# Editing a minibinder against a viral superoxide dismutase

A phenylalanine on a strand, with lysines and arginines nearby, marks this site on the superoxide dismutase of Organic Lake phycodnavirus 1. All structures and binding effects described here, however plausible, were computed and not measured.

Target sequence: MSSAIAVFGEKRIKGVVRFTEKNDGKIRINVKLFGLKKNGEHGFHIHEYGDMSDKCESMCLHFNPYNKKHGCPGKKQRHVGDLGNIITDENGNANYEFEDDVIKLHGKNNIIGRGLIIHRDRDDCGEGDNEQSKITGNAGKRIACAVIGYAKPE

Starting binder: DEDEDEEYRESLYNYMMALIEDDDLRDIAYVLQSFDDDELDDFFETILENMEKMSPEQRRRLARRLREIFRYSPRLRRRFLRARRRFRRRRR

This is the structural model for those sequences.
């Protein structure tokens, strides 16, 4: 089974996000992050390119091969890269996992080689009162980014 | 700046200790490998300082877990040993 990994370490936000293909075809996303806002939420998105030539900015827009509006897992409208929010504990850490049935490690929805970005603010999941909600979820600045690559075998 | 750095170091230590106690040591090694040398030195120094406050049983458990982590990375082991040498010199 294929797995992928993104390692955050360039700035004070550190950690690892691992993507593992399950037998049912869903992707398990394991999050181990620290240095985030205490008791908070952070927009969490896969962007088009794993291009770090201009830090997080060169990763461009949310990965959106079907030209849909912004959303979150479980919404009718979402970008493929829209993974919702990272939820942090009282220490500003996240150590948990969830699943997604839209992203893949192959084919049109393949996330390998793309950018993974943690945003400063909460993703409103397309439910905000402005046009930006349908584009970015009002998640704000890109505070950490990493390239998603194939993980080496066990 | 100095107060913010100390808060950052404390948060990092607490996070890593929670993971070391309850999680996959391979993933912990990956996180630690993402640190630059100065960050690793600060982290290991903090571990050493806190180990003096631990019971002998707690220290042995942590030492065992650290040895397992170091099997994934010679660099991590080298930085730890360097930090331990510096720590011991300061205690004299």
């Amino acid at each position: 089974m294929s797995s992928a990994i993104a390692v955050f370490g360039e700035k004070r936000i550190k950690g690892v996000v691992r993507f593992t293909e399950k037998n049912d075809g869903k992707i398990r996303i394991n999050v181990k992050l620290f240095g985030l806002k205490k008791n908070g939420e952070h927009g969490f998105h896969i962007h088009e390119y794993g291009d770090m030539s201009d830090k997080c900015e060169s990763m461009c827009l949310h990965f959106n091969p079907y030209n849909k509006k912004h959303g979150c897992p479980g919404k009718k409208q979402r970008h493929v890269g829209d993974l919702g929010n990272i939820i942090t504990d009282e220490n500003g850490n996240a150590n948990y996992e969830f699943e997604d049935d839209v992203i893949k490690l192959h084919g049109k929805n393949n996330i390998i080689g793309r950018g993974l970005i943690i945003h400063r603010d909460r993703d409103d999941c397309g439910e905000g009162d402005n046009e930006q909600s349908k584009i970015t979820g009002n998640a704000g600045k890109r505070i950490a980014c990493a390239v998603i690559g194939y993980a080496k075998p066990e | 700046d100095e107060d913010e750095d100390e808060e950052y170091r404390e948060s990092l230590y607490n996070y890593m200790m929670a993971l070391i106690e309850d999680d996959d040591l391979r993933d912990i090694a990956y996180v630690l490998q993402s640190f630059d040398d100065d960050e690793l030195d600060d982290f290991f120094e903090t571990i050493l300082e806190n180990m003096e406050k631990m019971s002998p049983e707690q220290r042995r458990r942590l030492a065992r877990r650290l040895r397992e982590i170091f099997r994934y990375s010679p660099r991590l082991r080298r930085r730890f040993l360097r930090a331990r040498r510096r720590f011991r010199r300061r205690r004299r």

In the 92-residue starting binder, Y8, L12, Y15 and F35 gathered around that phenylalanine, target F34. Salt bridges joined binder D5 to target R12, binder D27 to target R18 and K32, and binder E39 to target K14.

Each variant was built on the incumbent, the best design so far, and compared with it. Residues below are the binder's unless labelled as the target's.

## D5→E + D27→Q

D5→E + D27→Q was predicted to reduce affinity. The variant could not be placed reliably on the target. Lengthening D5 in helix 1 kept its charge, whereas neutralizing D27 in helix 2 removed the partner of target R18 and K32, a plausible but unseparated cost.

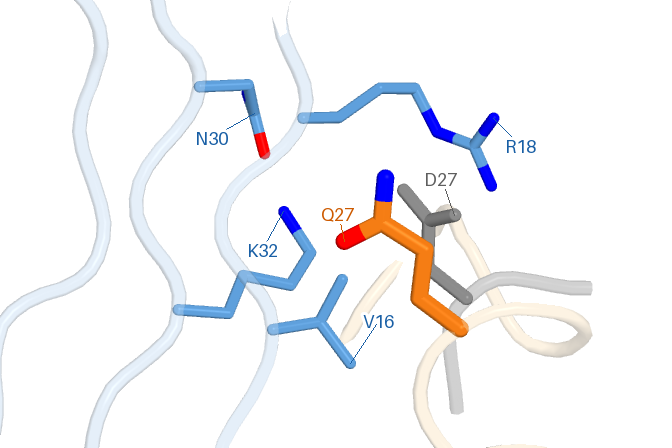
D27→Q near target R18 and K32, with the old side chain gray, the new one orange and target residues blue. The close-ups each come from a single predicted structure, whose polar contacts are dashed; some don't hold up in repeat predictions, and the text doesn't count them.

## N14→G + Y15→F

After N14→G + Y15→F, the binder was expected to bind more readily, and it became the incumbent. In helix 1, N14 had lacked a steady contact, but G14 hydrogen-bonded through its backbone to target N93. F15 gave up tyrosine's hydrogen bonding to the target backbone and stayed against target F34. M17 reached target N91, E10 paired with target K38, and E7 replaced D5 at target R12. Glycine may have let the helix approach more closely, though the credit was shared.

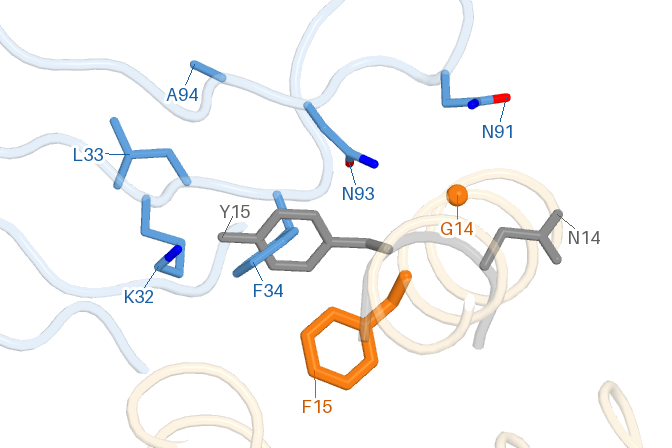
N14→G + Y15→F near target F34, N91 and N93.

## F15→Y + A18→V

With F15→Y + A18→V in place, the binder underperformed the incumbent in the prediction. Both positions still touched target F34; Y15 added a hydrogen bond to the backbone of target R12, and V18 reached target N93. However, M17 left target N91, suggesting that the extra bulk unsettled helix 1.

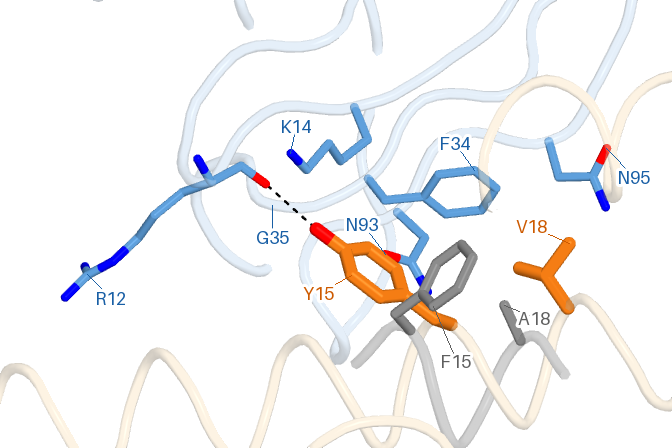
F15→Y + A18→V near target R12, F34 and N93.

## Y8→K + E10→L

Y8→K + E10→L lowered predicted affinity and left the binding mode uncertain. In helix 1, Y8 had rested against target K11 and E10 had paired with target K38. Adding a positive charge and removing a negative one probably suited these lysines poorly.

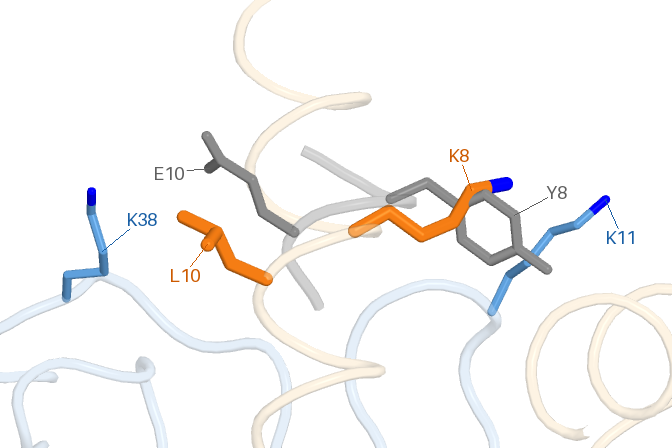
Y8→K + E10→L near target K11 and K38.

## G14→H + D27→E

Carrying G14→H + D27→E, the binder was expected to bind less readily. E27 preserved the salt bridge to target R18. H14 touched target N91, but the backbone bond to target N93 and M17's contact disappeared, pointing tentatively to crowding at position 14.

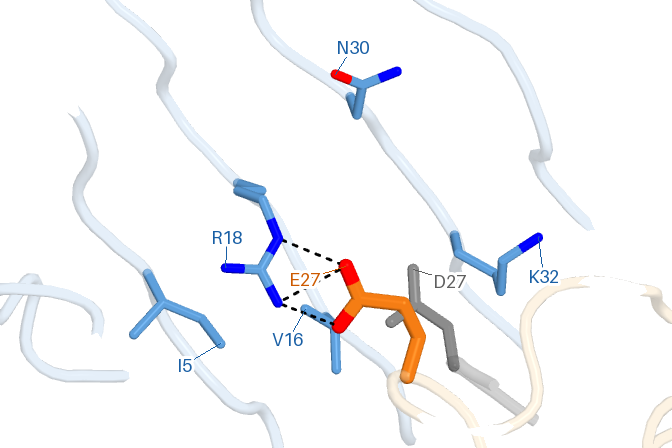
D27→E near target R18 and K32.

## Y8→F + E39→F

With Y8→F + E39→F, the binder fell far behind the incumbent in the prediction. No dependable complex emerged. Position 8 lost only a hydroxyl, whereas position 39, in helix 3, lost the carboxylate that had paired with target K14.

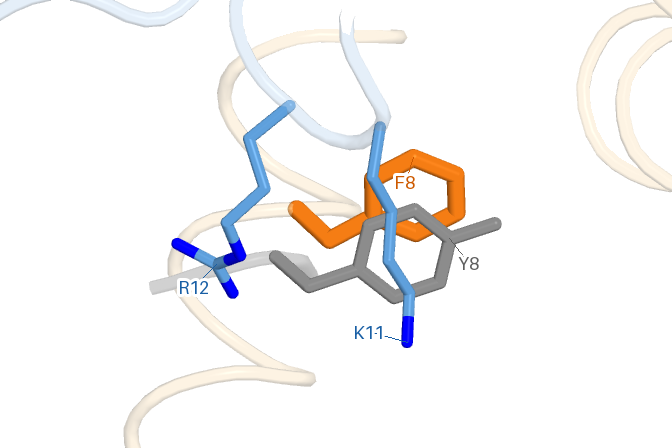
Y8→F near target K11 and R12.

## E7→D + E39→R

E7→D + E39→R was classed as sharply reducing predicted affinity. Again the binder's placement was uncertain. Aspartate shortened the reach toward target R12, and arginine put a positive charge where target K14 had met an acid, probably inviting repulsion.

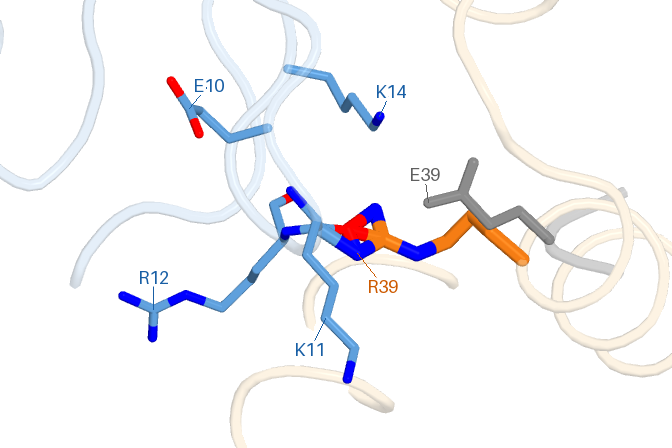
E39→R near target K11, R12 and K14.

## D22→Q

After D22→Q, the binder was predicted to bind more readily, and the edit was carried forward. In the loop after helix 1, D22 had paired with target K32 and hydrogen-bonded to target N95. Q22 simply lay against target N95, while D24 and D27 formed salt bridges with target K32. Removing one acid may have freed that lysine for better-placed partners.

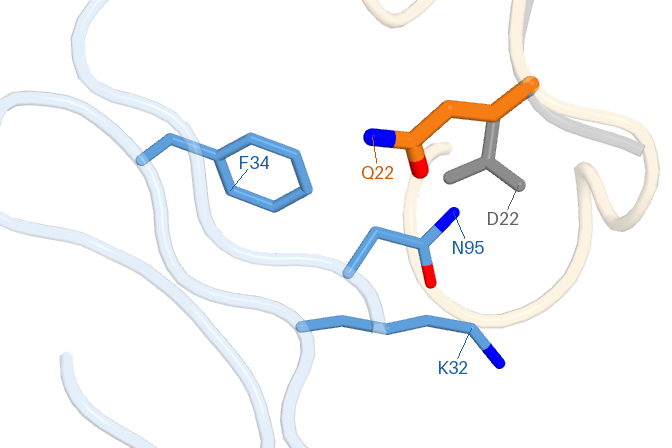
D22→Q near target K32 and N95.

## F15→Q

With F15→Q in place, the binder's modelled binding fell far below the incumbent's. Glutamine still touched target F34 and reached target N93, but the binder shifted, with D5 replacing E7 at target R12. A polar amide was apparently a poor substitute for a ring against the target's phenylalanine.

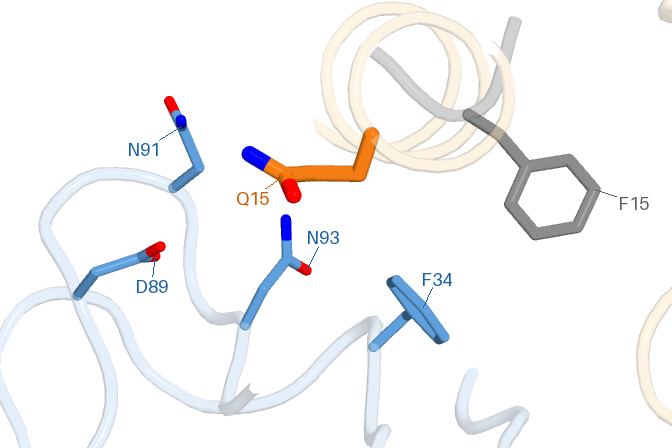
F15→Q near target F34 and N93, with the old binder overlaid on the new pose.

## A18→S + E39→Q

A18→S + E39→Q reduced predicted affinity. S18 lost alanine's contact with target F34, and Q39 traded the salt bridge to target K14 for hydrogen bonds with that residue and the backbone of target K11. The binder shifted, and the new bonds apparently did not repay the losses.

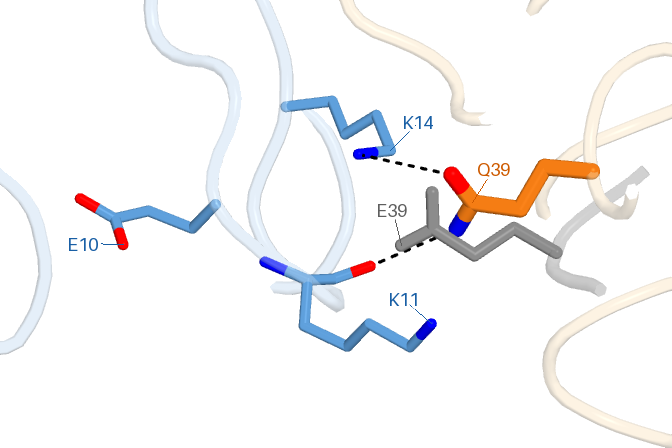
E39→Q near target K11 and K14.

## E7→L + G14→L

Given E7→L + G14→L, the binder was expected to bind far less readily. L7 merely grazed target R12, with no charge to pair. L14, like histidine before it, met target N91 while the backbone bond to target N93 and M17's contact vanished. D24 also lost target K32.

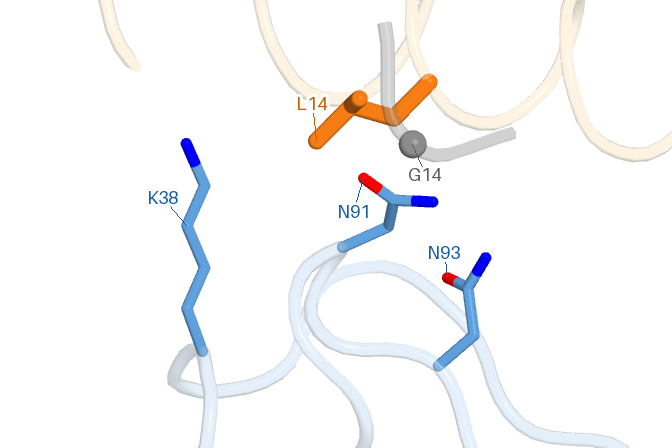
G14→L near target N91 and N93.

## R26→Q + I28→R

With R26→Q + I28→R, the binder trailed the incumbent badly in the prediction. No trustworthy pose was found. In helix 2, R26 had sat near the like charge of target R18 but paired with target E154, while I28 had brushed target F34. Losing that pairing or bringing a charge beside the ring could have been responsible.

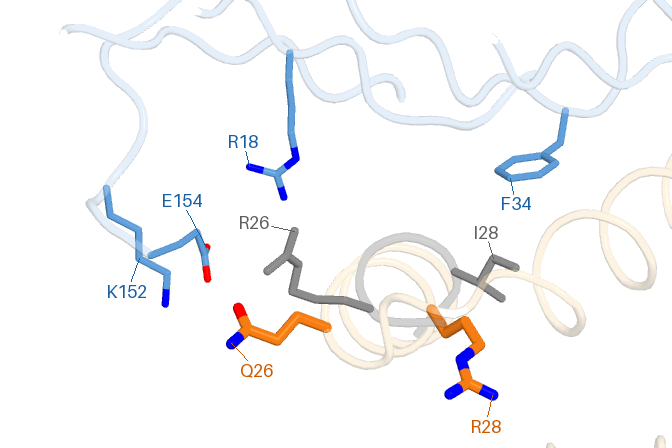
R26→Q + I28→R near target R18, F34 and E154, with the variant overlaid on the earlier pose.

## Q22→E + L76→I

Q22→E + L76→I was predicted to weaken binding. E22 added a hydrogen bond to target N95, and position 76, in helix 5, had no steady target contact either way. The contacts left the loss unexplained, although restoring an acid fitted the earlier preference for a neutral position 22.

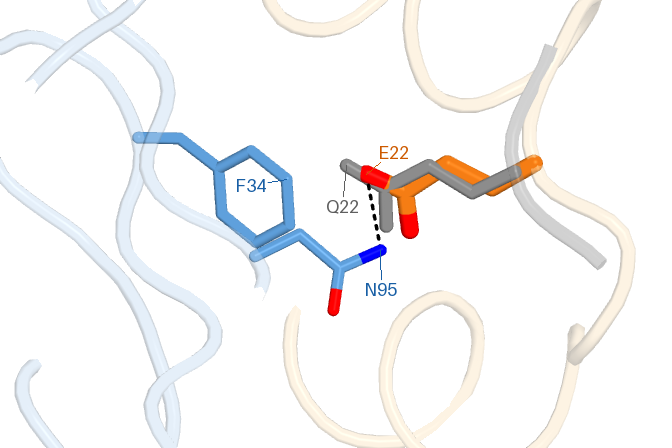
Q22→E near target F34 and N95.

## D24→N

After D24→N, the binder was expected to bind less readily. This loop aspartate had formed a salt bridge with target K32; asparagine hardly reached it, and the binder shifted. Since the side chains are similar in size, charge was the likely difference.

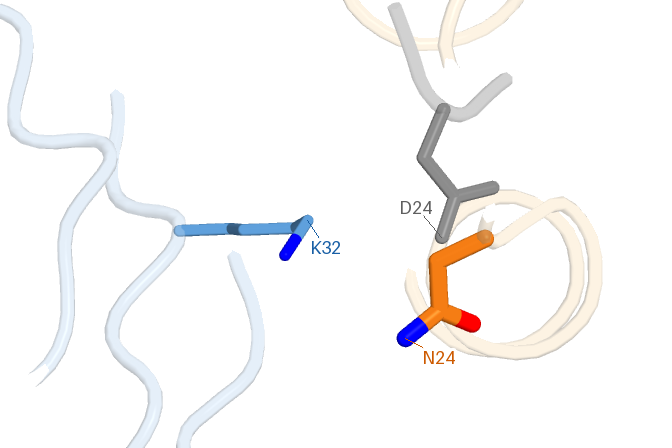
D24→N near target K32.

## S34→I + F80→M

With S34→I + F80→M in place, the binder outperformed the incumbent in the prediction and replaced it. In helix 2, S34 had only skimmed target K14, whereas I34 settled against target V7, a natural hydrophobic match. Position 80, in helix 5, made no steady target contact before or after, though an indirect contribution remained possible.

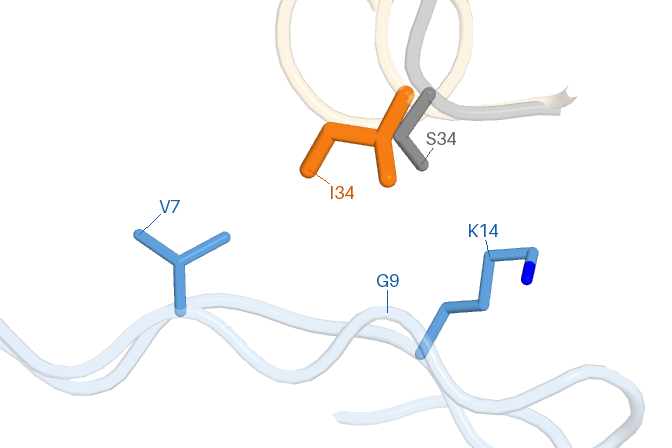
S34→I near target V7 and K14.

## A18→S

A18→S alone greatly reduced predicted affinity. Serine left target F34 and hydrogen-bonded to target N95. The binder shifted, separating G14 from target N93 and M17 from target N91. Alanine's small nonpolar side chain seemed to help seat helix 1.

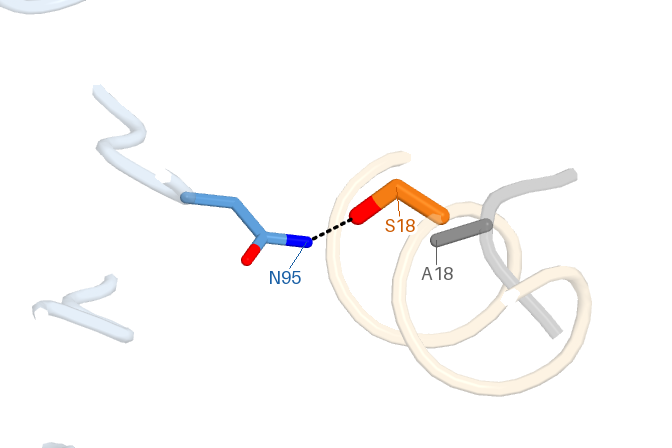
A18→S near target N95, with the old binder overlaid on the new pose.

## R26→K + Y30→E

Carrying R26→K + Y30→E, the binder was expected to bind about as before, and the incumbent stayed. Position 26 had no steady contact with either side chain. In helix 2, Y30 had covered target V7 and V16; E30 kept only the latter but paired with target R18, which D27 released. The gains and losses may have cancelled.

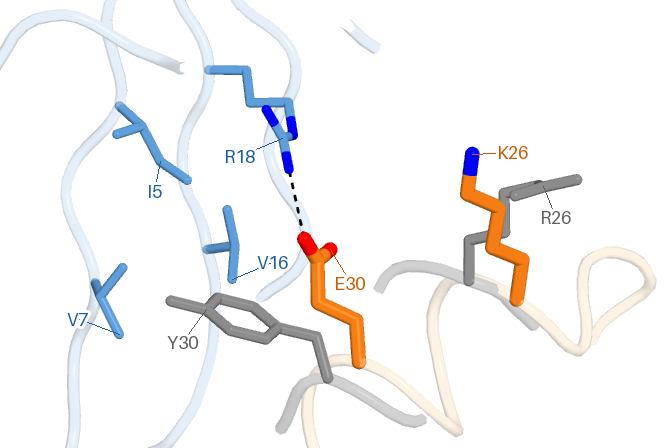
R26→K + Y30→E near target V7, V16 and R18.

## E4→F + E10→H

With E4→F + E10→H, the binder fell well short of the incumbent in the prediction. F4 gained contact with target R12, H10 lost glutamate's marginal touch on target K38, and Y8 left target K11. These modest changes hardly explained the drop, though losing acids near a basic surface may have mattered.

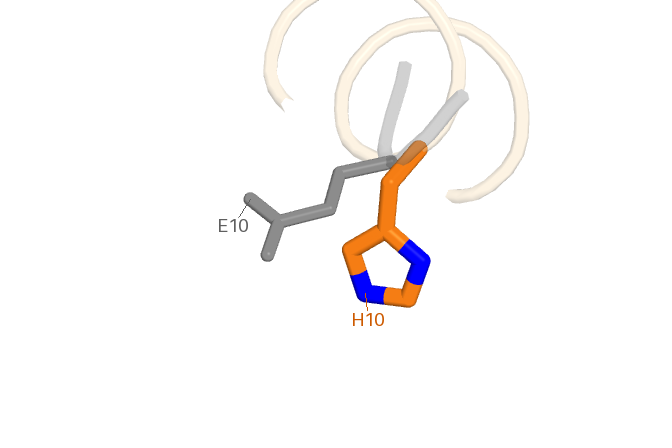
E10→H, with the old binder overlaid on the new pose and no target residue close enough to draw.

## What this target wants from a binder

The best design combined N14→G + Y15→F + D22→Q + S34→I + F80→M. It was predicted to bind far better than the starting binder, with a confidently modelled interface.

Final binder: DEDEDEEYRESLYGFMMALIEQDDLRDIAYVLQIFDDDELDDFFETILENMEKMSPEQRRRLARRLREIFRYSPRLRRRMLRARRRFRRRRR

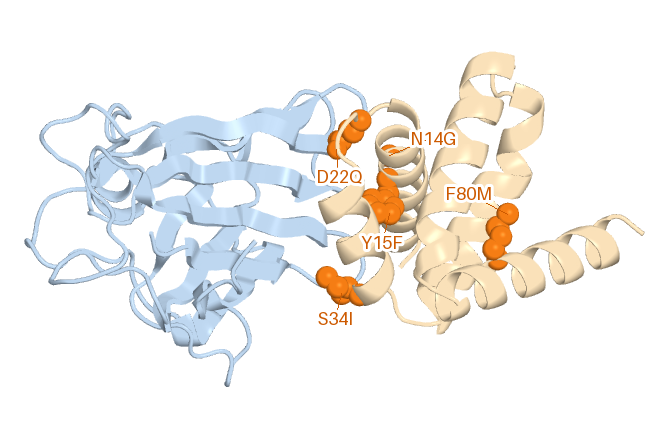
The final complex, with the target pale blue, the binder pale orange and side chains changed from the start as orange spheres.

The predictions favored a snug nonpolar core around target F34, formed by F15, A18 and I28, with glycine at position 14 beside target N93. Isoleucine at position 34 suited target V7, although neither it nor the glycine was tested alone.

Around that core, they favored acids facing the target's positive charges: E7 at target R12, D24 at target K32, D27 at target R18 and K32, and E39 at target K14. Placement mattered, since position 22 did better as neutral glutamine.

The predictions argued against polar side chains at positions 15 and 18 and against neutralizing D24. Less directly, from paired edits, they discouraged bulk at position 14, removal of the other paired acids, and new positive charges facing this already basic site.